A tryptophan marks one end of the binding site on this target, an importin N-terminal domain-containing protein from Bilateria. From it runs a mostly helical surface of leucines, valines and tyrosines, bordered by acidic side chains. The binder is a two-helix minibinder of 64 residues. All structures here, and all verdicts on whether a swap helps, hurts or leaves binding alone, are computed rather than measured.

Target sequence: MCAAWYMVHKIIGFAPSLLQVVMTASLDMPVRQAGAIYLKNLVVQFWQEKEPPPQTQPQPQPLPFHIHEQDRAMVRDALVDAMVHAPELIRVQLSSCLGCVLKYDFPGRWTGAVDKVSIYLQSPESAGWAGALLALYTLVKNYE

Starting binder: MLTPEEREKRRRDHEYVADLLEQIVPSLDRIIAASPSDEERAEITAQRDSTHRLAARLYRERDQ

The two are predicted to dock like this:
Amino acid sequence: MCAAWYMVHKIIGFAPSLLQVVMTASLDMPVRQAGAIYLKNLVVQFWQEKEPPPQTQPQPQPLPFHIHEQDRAMVRDALVDAMVHAPELIRVQLSSCLGCVLKYDFPGRWTGAVDKVSIYLQSPESAGWAGALLALYTLVKNYE
Amino acid sequence: MLTPEEREKRRRDHEYVADLLEQIVPSLDRIIAASPSDEERAEITAQRDSTHRLAARLYRERDQ
Repeated sequence: MCAAWYMVHKIIGFAPSLLQVVMTASLDMPVRQAGAIYLKNLVVQFWQEKEPPPQTQPQPQPLPFHIHEQDRAMVRDALVDAMVHAPELIRVQLSSCLGCVLKYDFPGRWTGAVDKVSIYLQSPESAGWAGALLALYTLVKNYE
Repeated sequence: MLTPEEREKRRRDHEYVADLLEQIVPSLDRIIAASPSDEERAEITAQRDSTHRLAARLYRERDQ
């Protein structure tokens, strides 16, 4: 129980599944918001790949946890679309996620963020503009 | 330290992203023109200018 509980966030597929919950419109808003907050906290804590500890320890230590690359790729692929389609209350939490992901992955691992933002802003469909503008703001702010 | 291959990828990525950001600028102008609020227009204009500045920075860093 206790050891398994501490490991729940290490399950492959967990972060993409949280995002799927967040984007499920038939779920009650408090559930979606709790999922968005959990996802934001998970990304803030574990997105960054960590260097191995120095070899000054008497025994080897395991590497610090970070979210598996498969899960990171799935979150990247969905995050701008999620920003565009989310209600405003959810979008705020997703923008924090996006900022963290961009800090570490953009552009070297993820040029596609700008591709998606460009598509939504070029669209005549004004419903997507607010989310796409927030995504663009988040991206630009990381460089300022 | 970047290898020569990694440096060339960084250069290409910077140019690609800067090109896309510049392509976004006309879309921002269209959205500004469609916005009825002076406050919204001002906010999006500031974002347009910041987008242009980021593109310029990425072009400069590409060459360094």

At the start, the binder's first helix runs from Val17, against target Phe106 and Thr111, to Ile31, against that tryptophan, Trp129. Its second helix returns across target Leu133, Leu136, Tyr137, Val140 and Tyr143. Each design is compared with the parent sequence, the best found up to that point. Swapped residues always belong to the binder.

## Design 1: positions 49 and 62

With asparagine in place of Asp49 and alanine in place of Arg62, the binder is predicted to bind more tightly. Both positions lie in the second helix, and neither makes lasting contact with the target before or after, so the contacts do not explain the gain. Both swaps enter the parent sequence.

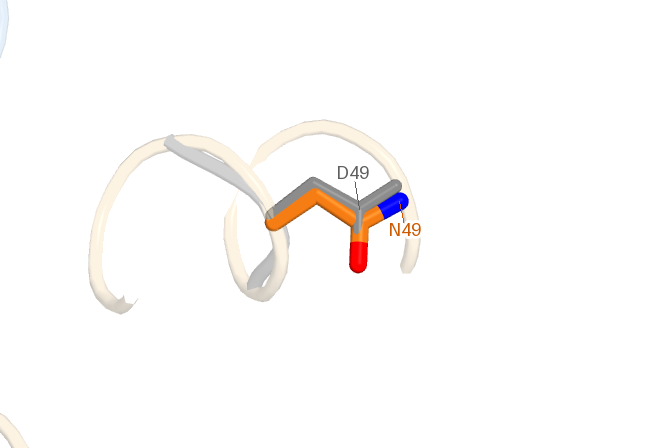
Asparagine (orange) in place of Asp49 (gray), with no target residue (blue in other close-ups) near enough to draw. Each close-up shows one of several predicted models, with close polar atoms joined by dashes; the discussion ignores those that don't recur across predictions.

## Design 2: positions 16 and 57

Asparagine in place of Tyr16 and tyrosine in place of Arg57 make predicted binding much weaker. Tyr16 lies against target Thr111 and Asp115 and hydrogen-bonds to the latter; the shorter asparagine holds neither. Tyr57 still touches target Tyr143 but lacks the arginine's hydrogen bond to its backbone, and binder Leu58 loses hold of the same residue. Either helix could be responsible, and the parent sequence stays.

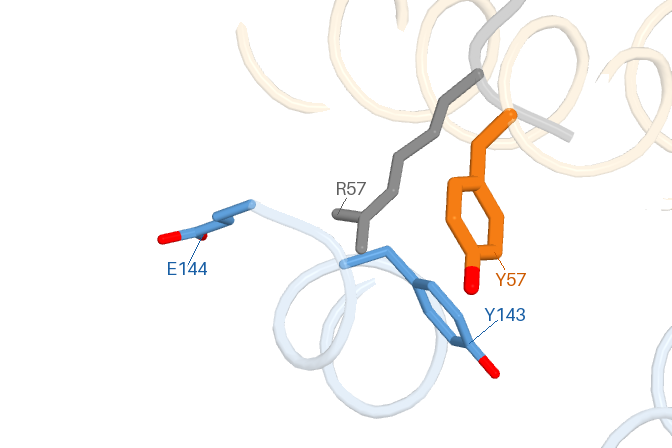
Tyrosine in place of Arg57, beside target Tyr143 and Glu144.

## Design 3: positions 54 and 58

This design has glutamate in place of Leu54 and isoleucine in place of Leu58, and is predicted to bind more weakly. Leu54 covers target Val140 and Tyr143, whereas the glutamate keeps only Val140 and sits near target Glu144. Ile58 preserves the contact with Tyr143, so repulsion between the acids is the likelier cause. Neither swap is kept.

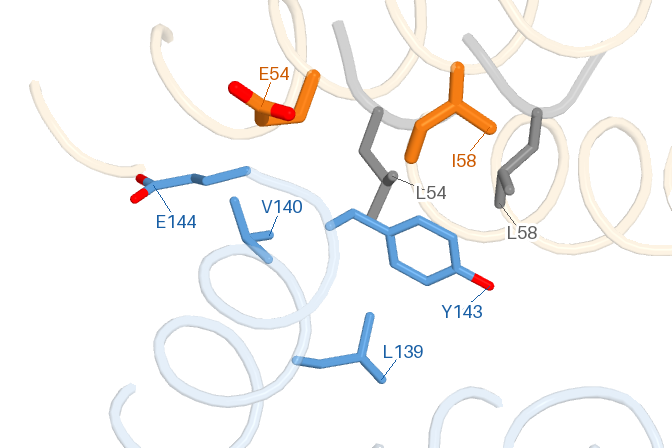
Glutamate in place of Leu54 and isoleucine in place of Leu58, with target Val140, Tyr143 and Glu144.

## Design 4: positions 50 and 57

With tyrosine in place of both Ser50 and Arg57, predicted binding is much weaker. Tyr50 rests on target Val140 and Glu144, which the serine only grazes. As in design 2, however, the hydrogen bond to the backbone of target Tyr143 disappears, along with binder Leu58's contact there. The repetition casts suspicion on Tyr57, though it is not tested alone. The parent sequence stands.

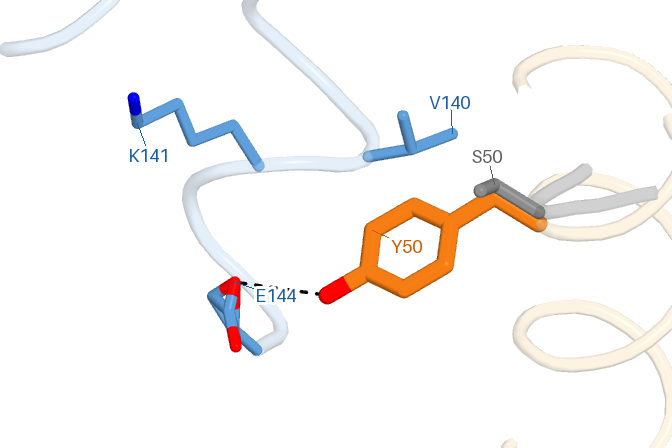
Tyrosine in place of Ser50, near target Val140, Lys141 and Glu144.

## Design 5: positions 14 and 17

Methionine in place of His14 and tyrosine in place of Val17 give weaker predicted binding. Position 14 stays marginal. Tyr17 keeps the valine's partners, adds target Pro107 and Val114, and hydrogen-bonds to the backbone of target Trp110 and Thr111. Yet binder Asp13 and Tyr16 both lose Thr111, suggesting that the large ring gains its contacts by crowding out its neighbors. Both swaps are dropped.

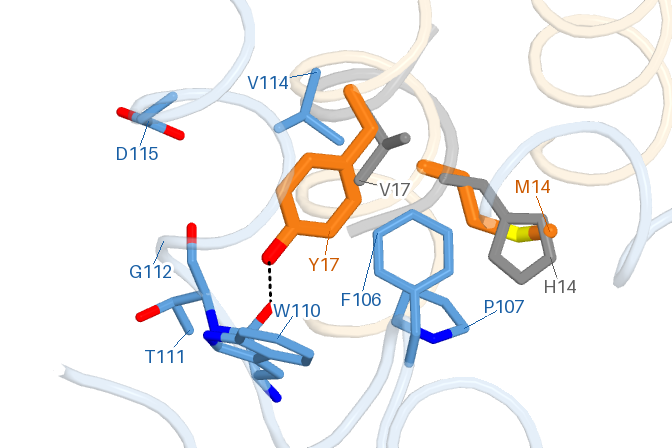
Tyrosine in place of Val17 and methionine in place of His14, with target Phe106, Pro107, Trp110, Thr111 and Val114.

## Design 6: positions 28 and 44

Given lysine in place of Leu28 and valine in place of Ile44, the binder is predicted to bind much more weakly. In the parent sequence, which is retained, these positions meet target Leu136 and Leu133 respectively. The new complex cannot be modelled reliably, so its contacts are unknown. One plausible cost is burying a charged lysine against a nonpolar surface.

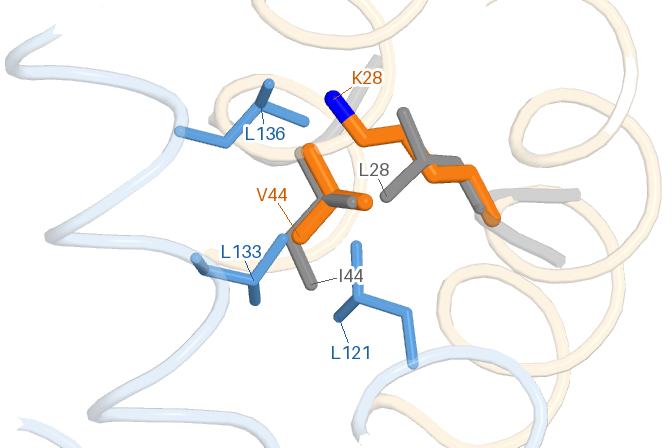
Lysine in place of Leu28 and valine in place of Ile44, with target Leu121, Leu133 and Leu136.

## Design 7: positions 20 and 54

Asparagine in place of Leu20 and alanine in place of Leu54 make predicted binding much stronger. Asn20 keeps target Val114 but lets go of Asp115, while Ala54 reaches target Val140 and Tyr143 just as leucine does. Perhaps a methyl group lets the second helix settle more comfortably, but the contacts neither explain so large a gain nor assign it to one swap. Both are carried forward.

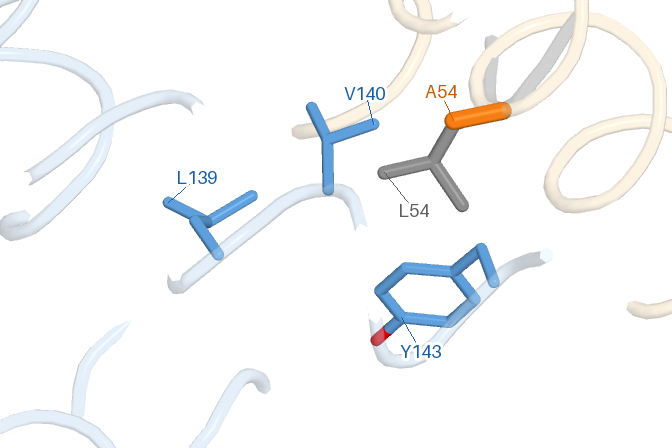
Alanine in place of Leu54, facing target Leu139, Val140 and Tyr143.

## Design 8: positions 31 and 51

With alanine in place of Ile31 and isoleucine in place of Thr51, predicted binding is far weaker. Ile31 normally leans on target Trp129, and Thr51 just brushes target Leu136 and Val140. No dependable arrangement emerges for the new pair. Alanine may be too short for the tryptophan, or isoleucine too bulky at 51. The parent sequence is unchanged.

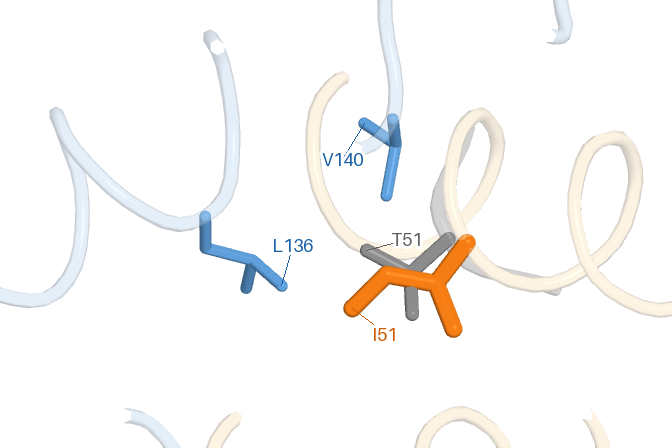
Isoleucine in place of Thr51, near target Leu136 and Val140.

## Design 9: positions 47 and 50

Arginine in place of Gln47 and threonine in place of Ser50 leave predicted binding about the same. Arg47 retains the glutamine's hydrogen bond to the backbone of target Leu133 and its contact with Tyr137, but no longer nestles against Leu133 and Leu136. Thr50 engages target Val140 and Glu144 more fully than serine. Gains and losses may cancel, and neither swap is adopted.

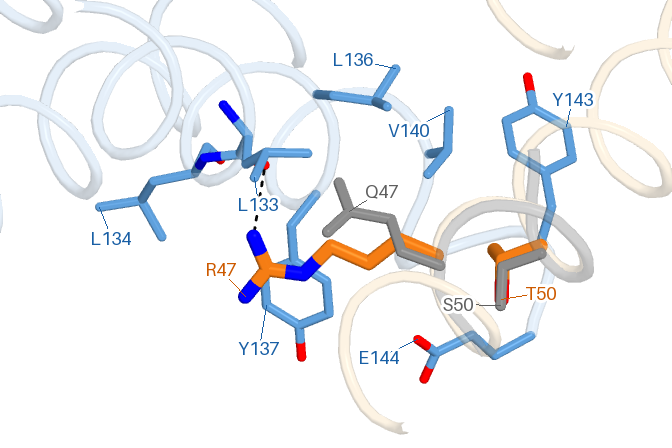
Arginine in place of Gln47 and threonine in place of Ser50, with target Leu133, Leu136, Tyr137, Val140 and Glu144.

## Design 10: positions 34 and 54

A design with phenylalanine in place of Ala34 and glutamate in place of Ala54 is predicted to bind much more weakly. Position 34 touches target Trp129 either way. Glu54 keeps target Val140 and Tyr143 but again brings negative charge close to Glu144, supporting the repulsion inferred in design 3. Both swaps are discarded.

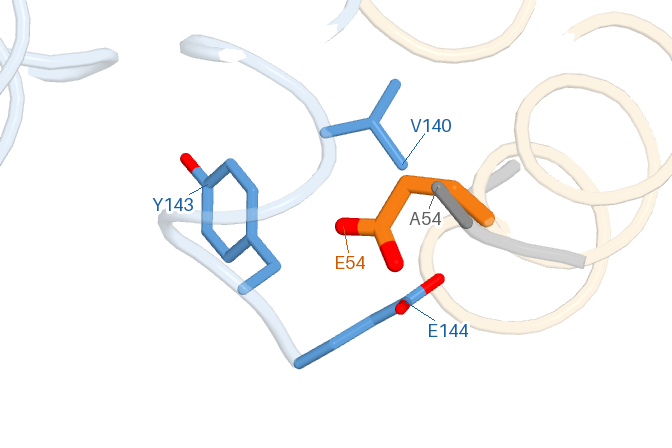
Glutamate in place of Ala54, beside target Val140, Tyr143 and Glu144.

## Design 11: positions 20 and 47

With lysine in place of Asn20 and isoleucine in place of Gln47, the binder is predicted to bind more tightly. Lys20 keeps target Val114 and adds a salt bridge to Asp115, a natural fit for a hydrocarbon chain with a positive tip. Ile47 gives up target Leu133, backbone hydrogen bond included, but offers Leu136 and Tyr137 a wholly nonpolar surface. Either may help, and both join the parent sequence.

Binder Arg57 also loses its hydrogen bond to target Tyr143, so that bond alone is unlikely to explain designs 2 and 4.

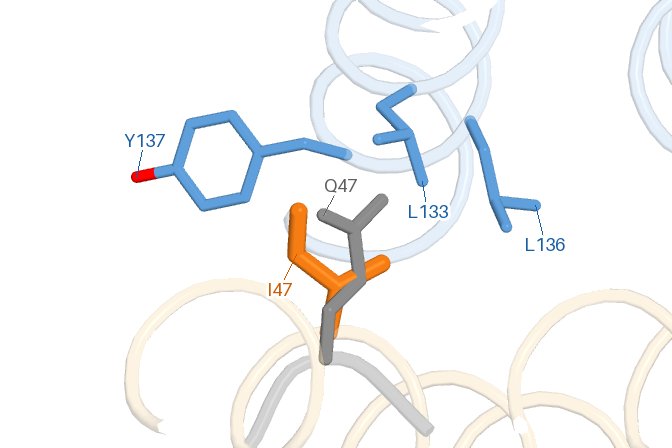
Isoleucine in place of Gln47, with target Leu133, Leu136 and Tyr137.

## Design 12: positions 14 and 30

Aspartate in place of His14 and lysine in place of Arg30 make little difference to predicted binding. Position 14 loosens its contact with target Pro107, and position 30 loses a faint touch on target Leu121 and Gln122. These contacts at the rim appear to contribute little. The parent sequence stays.

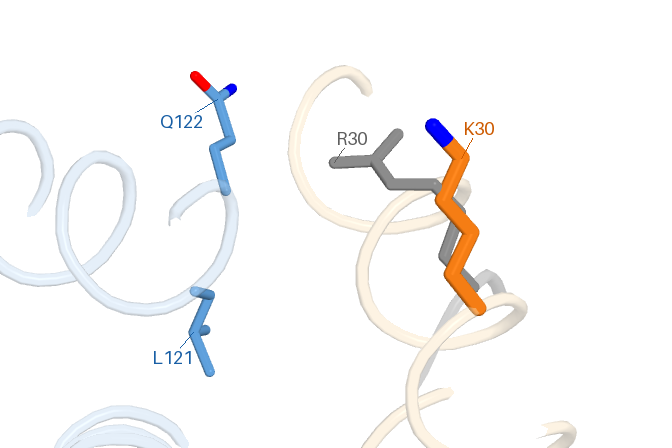
Lysine in place of Arg30, near target Leu121 and Gln122.

## Design 13: positions 30 and 34

With glutamine in place of Arg30 and tyrosine in place of Ala34, predicted binding is essentially unchanged. Gln30 has no stable partner, while Tyr34 lies against target Trp129, which alanine scarcely reaches in this parent sequence. Tolerance of a ring here points further toward Glu54 as the problem in design 10. Neither swap is kept.

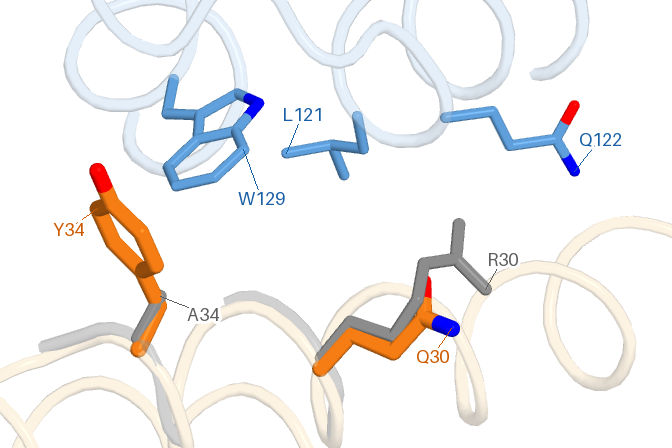
Glutamine in place of Arg30 and tyrosine in place of Ala34, with target Leu121, Gln122 and Trp129.

## Design 14: positions 14 and 44

Carrying glutamine in place of His14 and lysine in place of Ile44, the binder is predicted to bind about as tightly as before. Gln14 releases target Pro107. Lys44 maintains the contact with target Leu133, presumably through its carbon chain. Since position 44 accepts such a change, Lys28 looks the likelier culprit in design 6. The parent sequence is retained.

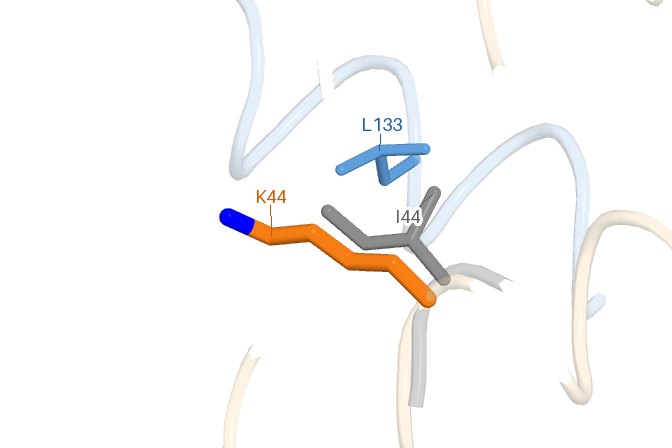
Lysine in place of Ile44, beside target Leu133.

## Design 15: positions 13 and 31

Isoleucine in place of Asp13 and valine in place of Ile31 leave predicted binding roughly level. Position 13 trades target Thr111 for Pro107. Val31 loses target Leu121 but still meets Trp129, suggesting that a smaller branched side chain suffices if it reaches the ring. The swaps are not carried forward.

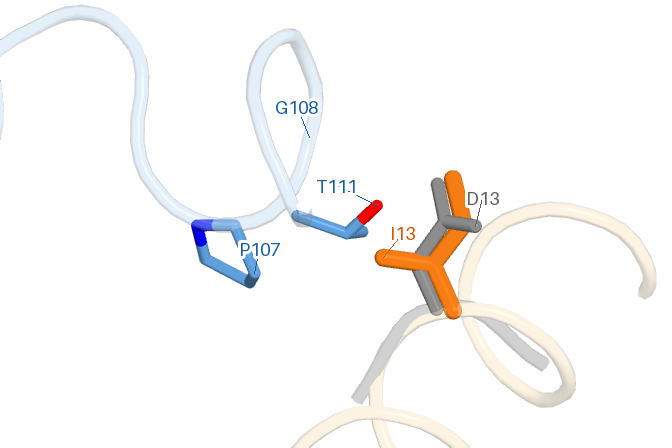
Isoleucine in place of Asp13, with target Pro107, Gly108 and Thr111.

## Design 16: positions 27 and 47

With phenylalanine in place of Ser27 and tyrosine in place of Ile47, predicted binding holds about steady. Position 27 shifts from target Leu121 to Gln122, and position 47 keeps target Tyr137 while exchanging Leu136 for Leu133. The rings seem to redistribute contact without improving the fit, and the parent sequence stands.

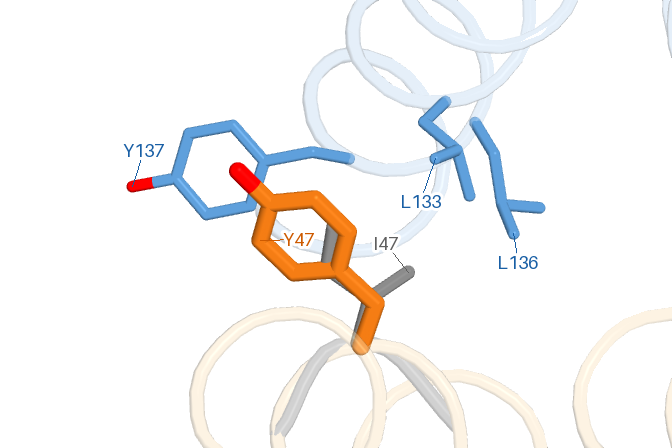
Tyrosine in place of Ile47, among target Leu133, Leu136 and Tyr137.

## Design 17: positions 9 and 34

Arginine in place of both Lys9 and Ala34 has no clear effect on predicted binding. The lysine's hydrogen bond to the backbone of target Gly108 goes, and Arg34 makes fuller contact with target Trp129 than alanine does. These changes may offset each other, or both may be minor. Neither is adopted.

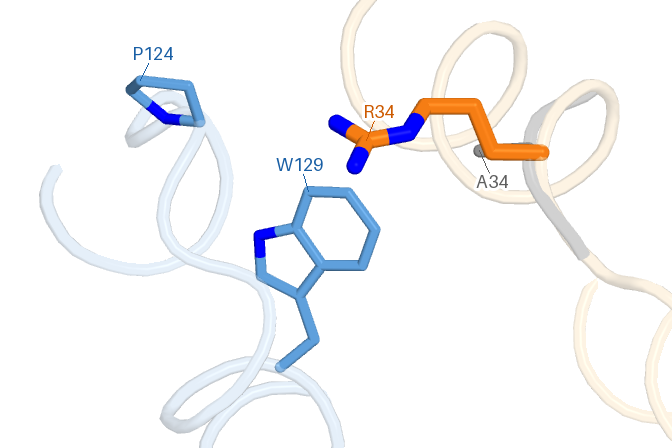
Arginine in place of Ala34, near target Pro124 and Trp129.

## Design 18: positions 28 and 54

Proline in place of Leu28 and leucine in place of Ala54 make predicted binding much weaker. Pro28 loses target Leu136 and, lacking a backbone amide hydrogen, probably disturbs the first helix. Leu54 still meets target Val140 and Tyr143, but restores the bulk removed in design 7, and binder Leu58 parts from Tyr143. Both swaps may contribute, and neither is kept.

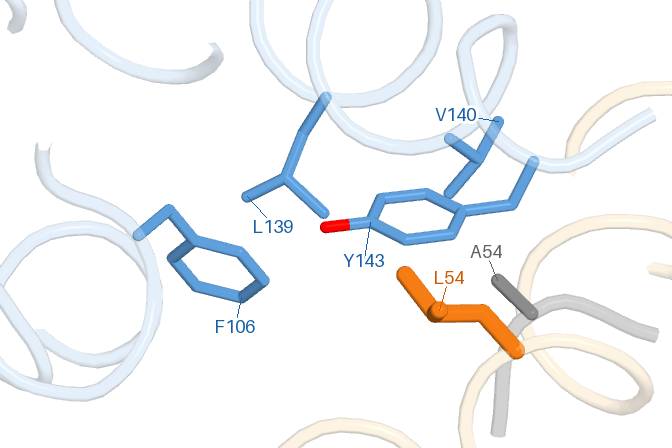
Leucine in place of Ala54, with target Phe106, Leu139, Val140 and Tyr143.

## What this target wants from a binder

Design 11 is the best overall and is predicted to bind much more tightly than the starting binder, with a confidently modelled interface. It differs from the start by Lys20, Ile47, Asn49, Ala54 and Ala62.

Final binder: MLTPEEREKRRRDHEYVADKLEQIVPSLDRIIAASPSDEERAEITAIRNSTHRAAARLYREADQ

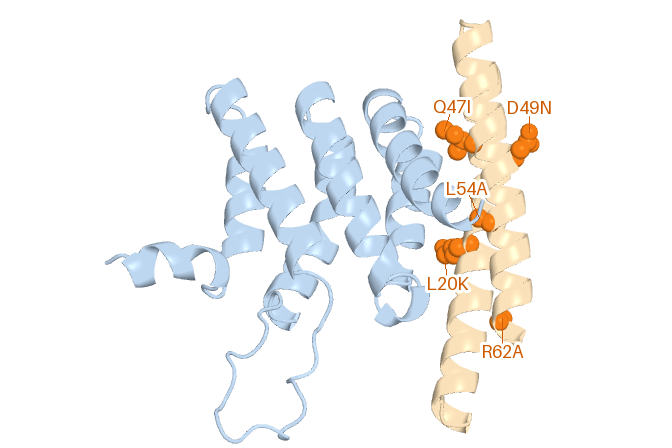
The final complex, with the target in pale blue, the binder in pale orange and side chains that differ from the start as orange spheres.

Because the swaps come in pairs, preferences at single positions are inferences. On the binder's first helix, the predictions favor tyrosine at 16 against target Thr111 and Asp115, a compact valine at 17 by target Phe106, and lysine at 20 spanning target Val114 and Asp115. Binder Leu21 and Ile24, never varied, continue this face. It then calls for leucine at 28 on target Leu136, and isoleucine or valine at 31 on target Trp129.

On the second helix, the predictions favor enough hydrocarbon at 44 to reach target Leu133, a hydrophobic residue at 47 by target Tyr137, and a small alanine at 54 facing target Val140 and Tyr143. Binder Arg57 and Leu58 also rest on Tyr143, while binder Ser50 and Arg53 meet target Glu144 with a hydrogen bond and a salt bridge respectively.

Binder positions 9, 13, 14, 27, 30 and 34 accept some variation without predicted gain. The predictions disfavor designs with glutamate at 54, lysine or proline at 28, tyrosine at 17 or 57, or alanine at 31 together with isoleucine at 51. Across this surface, they reward matching size and charge more than simply adding contact.